Student: The target is the ferrous iron transporter FeoA-like domain-containing protein from Bacillota.

Target sequence: MDRKEITLDIAATQKEMTIIGVSGSQAQKTRMLQMGFTPGTRVRIIRRAPLADPLEIKVRGTRMVLRRDECRNIRVASAE

Starting antibody Fv, numbered sequentially along each chain: VH: QVQLVQSGGEVKKPGASVKVSCKASGYTSTLDADSWVRQAPGQGLEWMGWIYPFDGDTKYAQKVQGRVSMTIDTHTSTANMELRSLRSDDTAVYYCAKYVYIDDPSDEDISEMVWGQGTTVTVSS VL: DVVMTQSPLSLPVTLGQPASISCRSSQSLLDIDGNSQLSWFQQRPGQSPRRLIYKASTRDSGVPDRFSGSGSGTDFTLKISRVEAEDVGVYYCMQHIVAPITFGGGTKVEIK

The predicted pose of the binder on its target:
Amino acid sequence: MDRKEITLDIAATQKEMTIIGVSGSQAQKTRMLQMGFTPGTRVRIIRRAPLADPLEIKVRGTRMVLRRDECRNIRVASAE
Amino acid sequence: QVQLVQSGGEVKKPGASVKVSCKASGYTSTLDADSWVRQAPGQGLEWMGWIYPFDGDTKYAQKVQGRVSMTIDTHTSTANMELRSLRSDDTAVYYCAKYVYIDDPSDEDISEMVWGQGTTVTVSS
Amino acid sequence: DVVMTQSPLSLPVTLGQPASISCRSSQSLLDIDGNSQLSWFQQRPGQSPRRLIYKASTRDSGVPDRFSGSGSGTDFTLKISRVEAEDVGVYYCMQHIVAPITFGGGTKVEIK
């Protein structure tokens, strides 16, 4: 069974996902990797703000807030 | 518990500007969002715009685009809305409202919505 | 823009009797998770609005259980099982699925 790869901005809330990779400019990729968005890391959307932007994300036990455009650069698949 | 206290009411002439402030007290978070809503006498609620404390980004209703500026000072927890080139149909009660997200160990998507007391702006010649 | 249509505009109710308010949106309010991003507000005379219900059916903290919300997608209902004197005011539905955020025209509830 092929695991469906999506971008984080369209993932369901409360669903554990595994990071496949990060895209975008080199500066954007470096920033996301430094924030802990590394391949193999588990990530989950906690909530979306009204109008669905920004998103609150839990990664490595830490909550952080990202813009939807930033989440589009984070490729993920179902954790199991 | 979050409370929002707005600046006092104002009487303005057409063509002037008004600035309404909204100070939050109590717990807030970076995902919180500030909304400005107005209500003309005897009328319903009209959304004016939205500002995110997270990065200061704004979205304005088209009816007020070009005349409105919304800002937030995260150090003082104070939001400001300025409306320029006032017209008589800008007469209204202006509300700030804040979505406050509850940090909960269960990671539930729980929020509160808190409203200021309202600021009456009267535009008359 | 999403048009929010409420009915009725005026709702006189006998104390202790049920009240029902309808709200229809011009497009679906369903988000990615299947939740309808529809809220109900109460504005008592001379007061600021107060949110009663969010996500169509989730009651805010401190809101009495006589208030309930139902519906999904485009058709929504707010019910008050037994109207009390303190329930007098104007009720609004609101969507925040897309900008601009839009409200219904309001329903005035009063005791007859």

Tutor: All structures and outcomes here come from computation, not experiment.

Student: The first candidate is heavy D57E+Y101E. Asp57 forms a salt bridge with target Arg67, and Tyr101 packs against target Arg47 and Pro50. Might it be expected to bind more poorly?

Tutor: Yes, poorer binding is expected. Glu57 keeps the bridge, but Glu101 loses the packing and sits near target Glu56, where like charges probably repel.

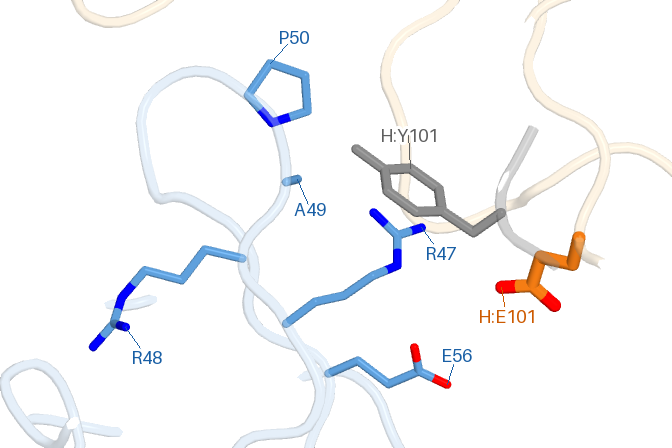
Heavy Y101E near target Arg47, Pro50 and Glu56, with old side chains gray, new ones orange and target residues blue. Only one of the repeated predictions is pictured each time, with dashes for its possible hydrogen bonds; the text counts only contacts that most of the models share.

Student: Heavy Leu31 and Phe54 both touch target Val65, and light Asp33 hydrogen-bonds to target Thr13. Does heavy L31I+F54N with light D33N make the binder stickier?

Tutor: No, it is predicted to be less sticky. No reliable structure emerges to show why.

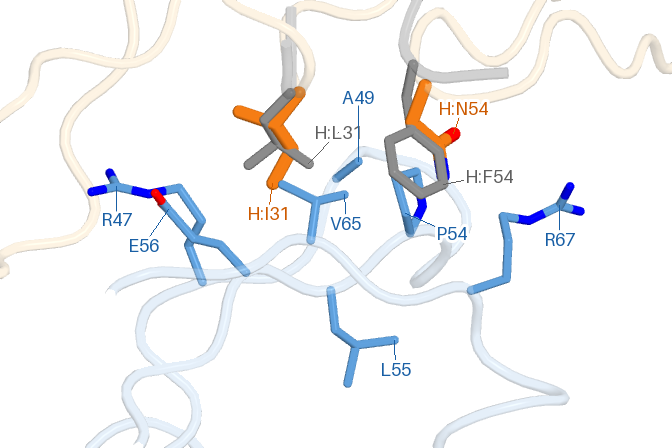
Heavy L31I+F54N near target Pro54, Val65 and Arg67.

Student: Heavy Tyr101 and light His96 touch target Pro50, while heavy Ser111 has no steady partner. Does heavy Y101F+S111N with light H96T strengthen or weaken the complex?

Tutor: It strengthens the modelled complex and becomes the baseline. Phe101 keeps the packing, so the hydroxyl seems dispensable. Thr96 retains its predecessor's backbone hydrogen bond with target Leu51. Light Ile101 now packs on that leucine and heavy Asp103 pairs with target Arg47, which may explain the gain.

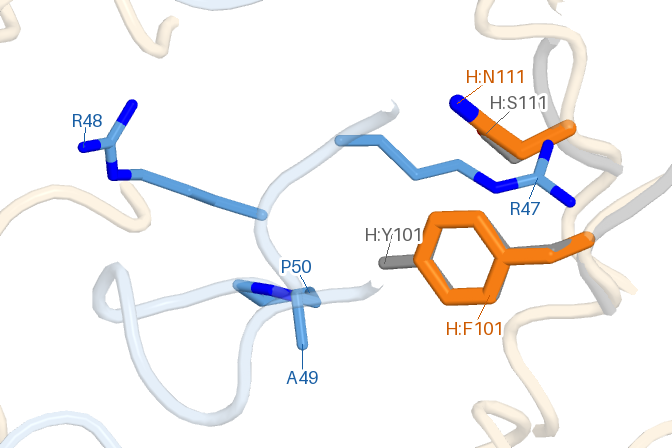
Heavy Y101F+S111N near target Arg47 and Pro50.

Student: Heavy Leu31 now touches target Arg47, Glu56 and Val65, and heavy Ile110's backbone bonds to that arginine. Does heavy L31V+I110D tend to improve or spoil binding?

Tutor: It tends to improve predicted binding, so both mutations join the baseline. Val31 rests on target Pro54 and Val65, and Asp110 keeps the backbone bond. A compact hydrophobe and extra negative charge plausibly suit this arginine-rich face, though their effects can't be separated.

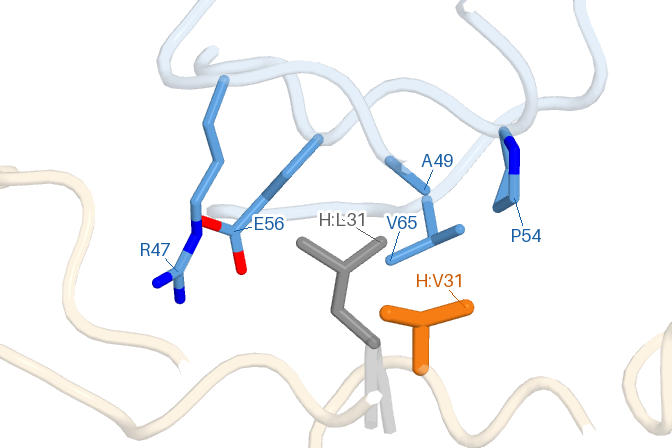
Heavy L31V near target Pro54 and Val65.

Student: Heavy Glu108 grazes target Arg47, light Gln37 has no steady contact, and light Ile101 meets target Leu51. Does binding get worse or better with heavy E108D and light Q37L+I101L?

Tutor: Much worse, by prediction. The binder's placement is too uncertain to suggest a cause.

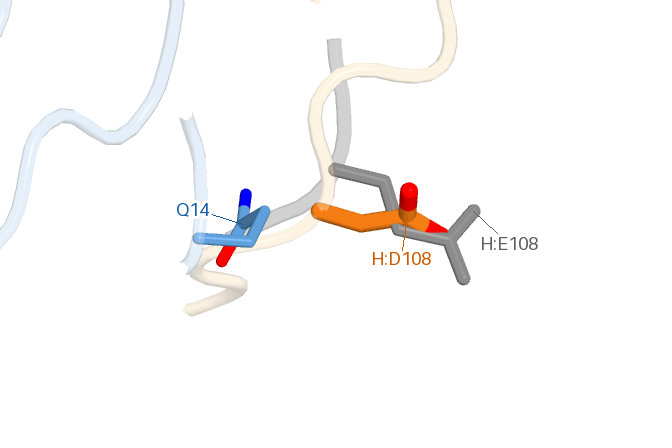
Heavy E108D near target Gln14.

Student: Heavy Asp57 pairs with target Arg67, and light Thr96 holds target Pro50 and Leu51. Does heavy D57T+E108D with light T96D enhance binding?

Tutor: No, it greatly reduces predicted binding. Thr57 cannot form the salt bridge, and Asp96 only skims Pro50 and Leu51, a nonpolar patch that probably disfavors charge.

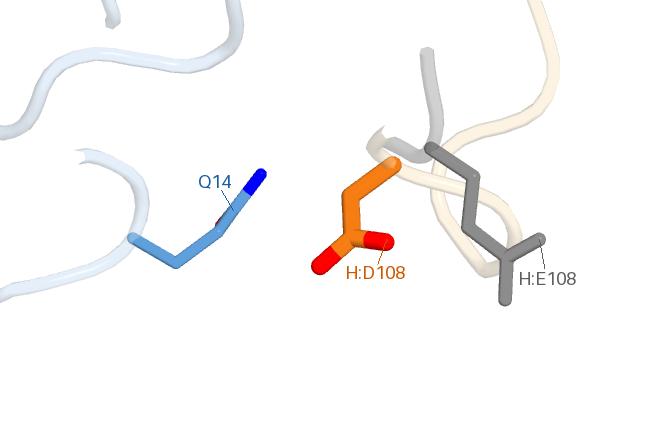
Heavy E108D near target Gln14.

Student: Might heavy D57F+E108D, again replacing the acids beside target Arg67 and Arg47, be expected to bind more poorly?

Tutor: Yes, it should. Asp108 gains a backbone bond to Arg47 and Phe57 lies against Arg67, but these apparently don't repay the lost salt bridge.

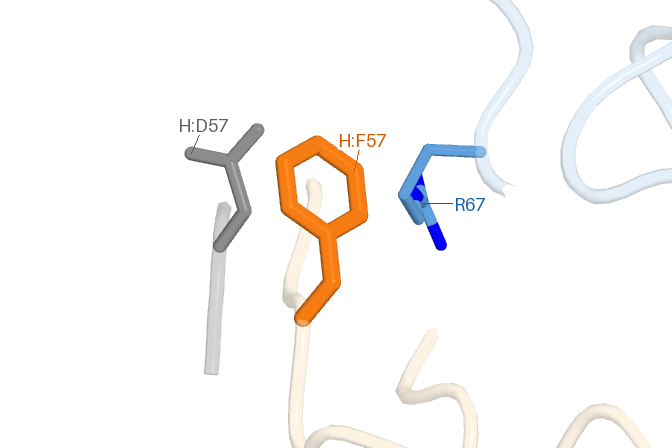
Heavy D57F near target Arg67.

Student: Does heavy D57F with light R59L make it stickier? Asp57 bridges to target Arg67, and Arg59 has no steady contact.

Tutor: No, less sticky in the prediction. Leu59 stays out of contact, and Phe57 again offers only packing. Every candidate removing this charge fares worse, suggesting it matters, though each carries other mutations.

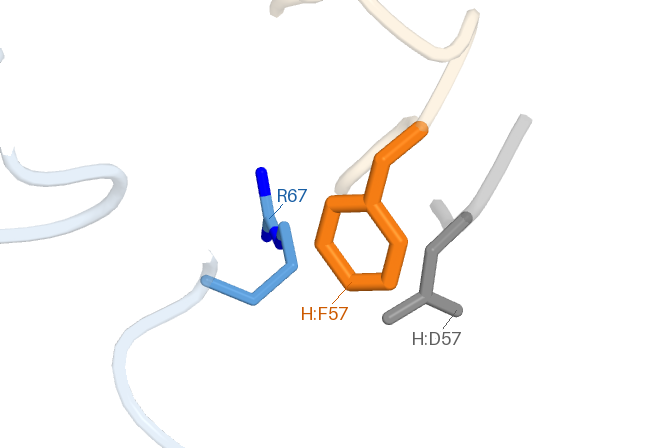
Heavy D57F beside target Arg67.

Student: Does heavy A33V+E108D with light T58I strengthen or weaken the complex? Glu108 grazes target Arg47, and the other two lack steady contacts.

Tutor: It is predicted to weaken it greatly. Val33 only brushes target Ala49 and Pro50, while heavy Val31 loses target Pro54 and Val65. The larger side chain at 33 may crowd its neighbors.

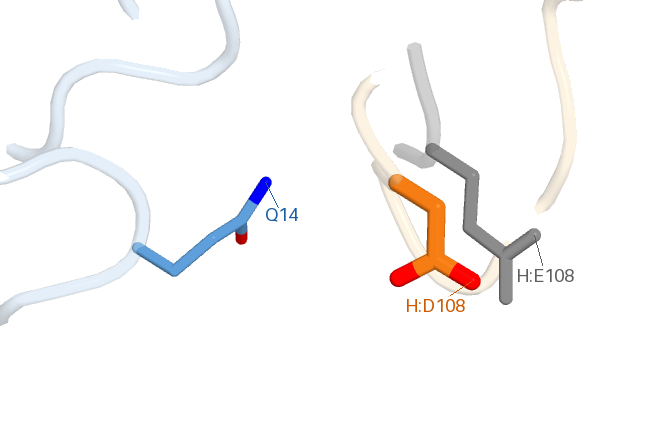
Heavy E108D near target Gln14.

Student: Does heavy A33V+W50V+E108D tend to improve or spoil binding? The additional position, Trp50, packs on target Pro50.

Tutor: It tends to improve computed binding, giving a new baseline. Val50 loses its target contact, but Val33 now packs on target Pro54. Perhaps removing the bulky tryptophan makes room for it, although light T58I is also absent this time.

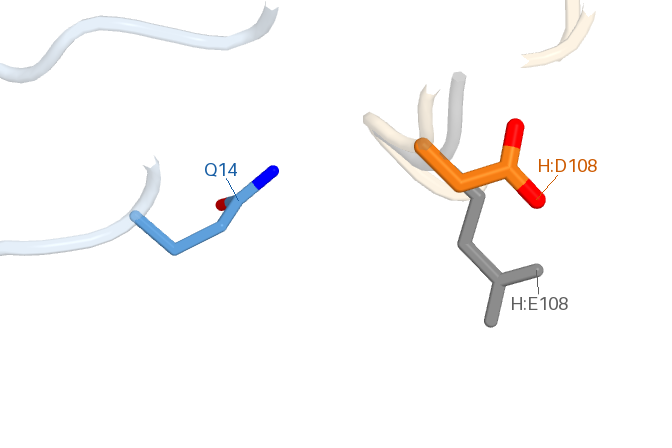
Heavy E108D beside target Gln14.

Student: Heavy Tyr52 covers target Asp53, Pro54 and Arg67, while heavy Ser106 and Asp108 touch the target only lightly. Is binding worse or better with heavy Y52L+S106R+D108I?

Tutor: Worse, most likely. Leu52 no longer reaches Asp53. The heavy CDR3 loop also loses an acid and gains an arginine near target Arg63, probably a poorer electrostatic match.

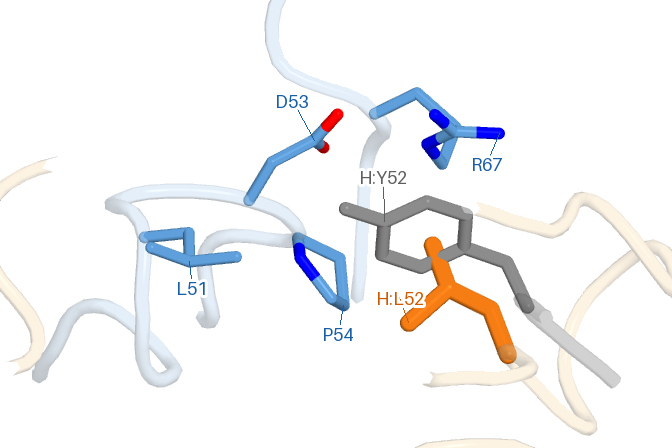
Heavy Y52L near target Asp53, Pro54 and Arg67.

Student: Does heavy Y52F+I102L with light A99V enhance binding? Tyr52 covers that same patch, Ile102's backbone bonds to target Arg47, and Ala99 touches target Leu51.

Tutor: No, predicted binding falls sharply. All three keep their partners, so the contacts don't explain it.

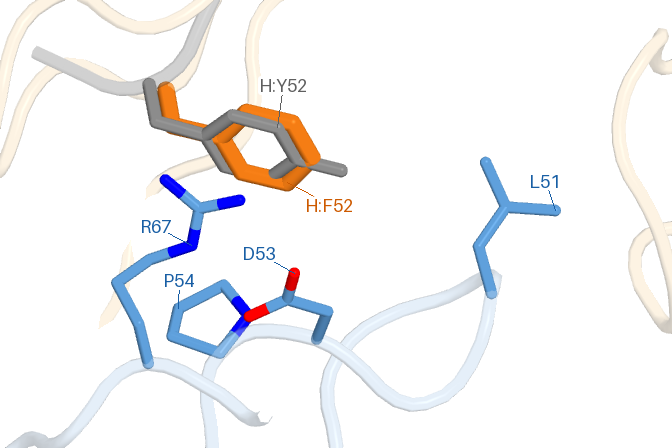
Heavy Y52F near target Asp53, Pro54 and Arg67.

Student: Might heavy Y52H+I102F with light A99I, replacing those same residues, be expected to bind more poorly?

Tutor: Yes, far poorer binding is expected, in a different orientation. His52 moves to target Glu56, Phe102 trades the backbone bond for packing, and Ile99 leaves target Leu51. The added bulk may not fit the earlier arrangement.

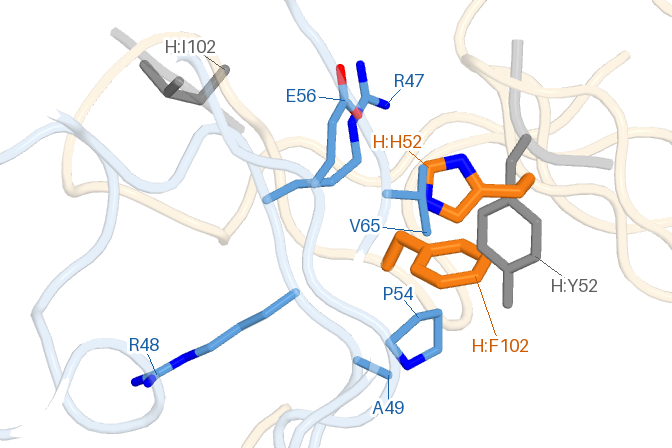
Heavy Y52H+I102F near target Arg47, Pro54 and Glu56, with the old binder laid onto the new pose.

Student: Heavy Thr30 has no steady contact, and heavy Tyr99 packs on target Ala49 and Pro50. Does heavy T30F+Y99T make it stickier?

Tutor: No, it is modelled as less sticky. Phe30 merely brushes target Glu56, and Thr99 keeps only Pro50, probably being too short to cover both residues.

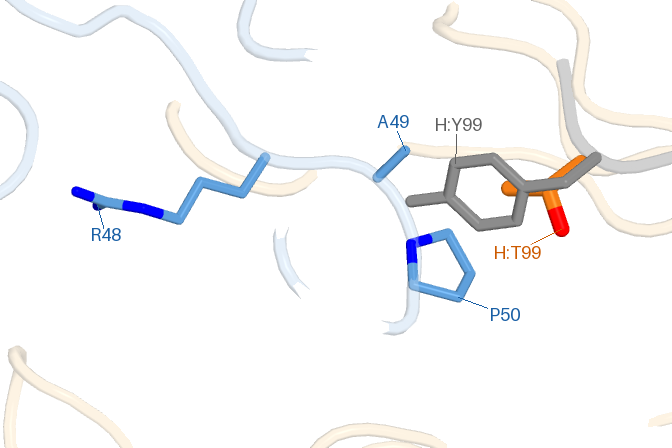
Heavy Y99T near target Ala49 and Pro50.

Student: Heavy Asp110 bonds to target Arg47, light Asp33 to target Thr13, and light Ala99 touches target Leu51. Does heavy D110R with light D33S+A99V strengthen or weaken the complex?

Tutor: It weakens the predicted complex greatly. Placing arginine near Arg47 could cause repulsion, but without a dependable structure that remains a guess.

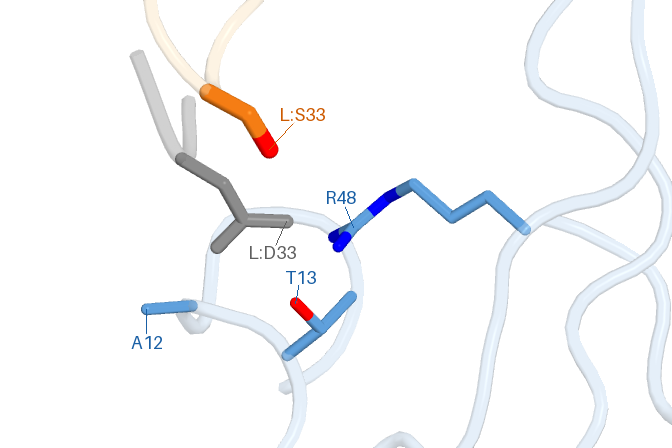
Light D33S near target Ala12, Thr13 and Arg48.

Student: Heavy Val33 packs on target Pro54, and heavy Asp108 skims target Gln14, Ile46 and Arg47. Does heavy V33A+D108E tend to improve or spoil binding?

Tutor: It tends to spoil predicted binding. Ala33 touches target Pro50 instead, and Glu108 makes a backbone bond to Arg47. Since Val50 remains, W50V alone seems insufficient to explain the earlier gain.

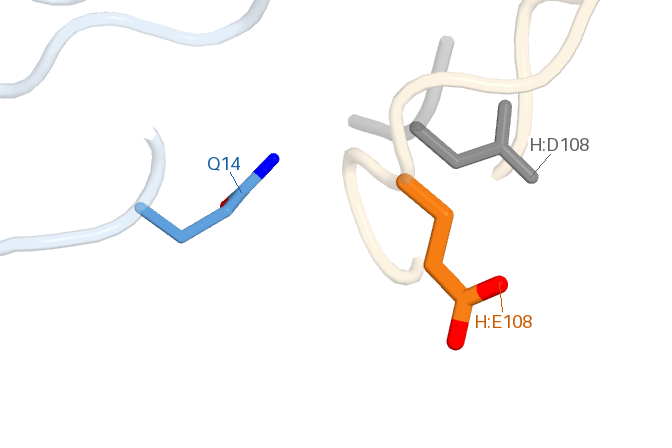
Heavy D108E near target Gln14.

Student: Heavy Asp107 forms salt bridges with target Arg44, Lys58 and Arg63, heavy Asp108 makes glancing contacts, and light Ile101 meets target Leu51. Is binding worse or better with heavy D107S+D108P and light I101L?

Tutor: Far worse, most likely. Leu101 keeps its packing, but Ser107 has no steady contact, and heavy Asp104 loses its backbone bond to Arg63. Leaving that basic cluster without its central acid is the likeliest cause.

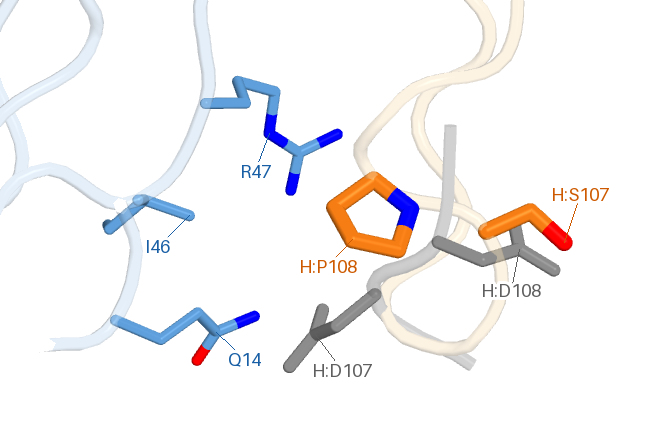
Heavy D107S+D108P near target Gln14, Ile46 and Arg47, with the old binder laid onto the new pose.

Student: Which design is best overall?

Tutor: The baseline with heavy L31V+A33V+W50V+Y101F+E108D+I110D+S111N and light H96T. It is predicted to bind far better than the start, with a confidently modelled interface.

Final sequence: VH: QVQLVQSGGEVKKPGASVKVSCKASGYTSTVDVDSWVRQAPGQGLEWMGVIYPFDGDTKYAQKVQGRVSMTIDTHTSTANMELRSLRSDDTAVYYCAKYVFIDDPSDDDDNEMVWGQGTTVTVSS VL: DVVMTQSPLSLPVTLGQPASISCRSSQSLLDIDGNSQLSWFQQRPGQSPRRLIYKASTRDSGVPDRFSGSGSGTDFTLKISRVEAEDVGVYYCMQTIVAPITFGGGTKVEIK

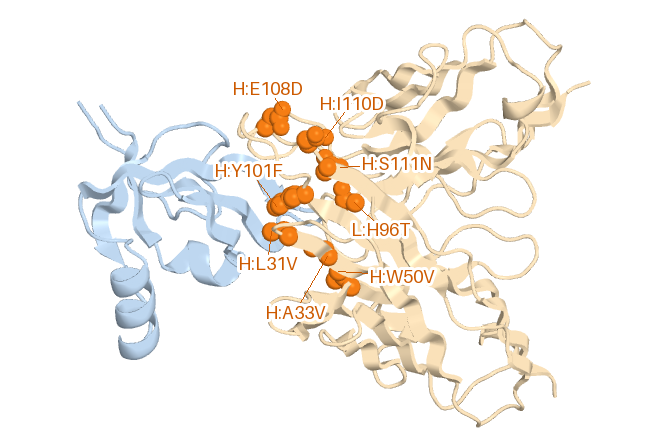
The final complex, with the target pale blue, the binder pale orange and side chains differing from the start as orange spheres.

Student: What does this target want from a binder?

Tutor: The predictions favor acids facing its basic residues: heavy Asp107 at target Arg44, Lys58 and Arg63, heavy Asp103 at Arg63, and heavy Asp55 and Asp57 at target Arg67. Heavy Ile102 and Asp110 hold target Arg47 through backbone bonds, and light Asp33 hydrogen-bonds to target Thr13.

Around the target's Ala49 to Pro54 stretch, they favor uncharged packing: aromatic rings at heavy 52, 99 and 101, valines at heavy 31 and 33 with a small residue at heavy 50, and light Thr96, Ala99 and Ile101 against target Leu51.

They disfavor removing the salt-bridging acids, adding arginine to heavy CDR3, putting acids at heavy 101 or light 96, and enlarging light 99. Because mutations arrive in groups, each single-position preference remains an inference.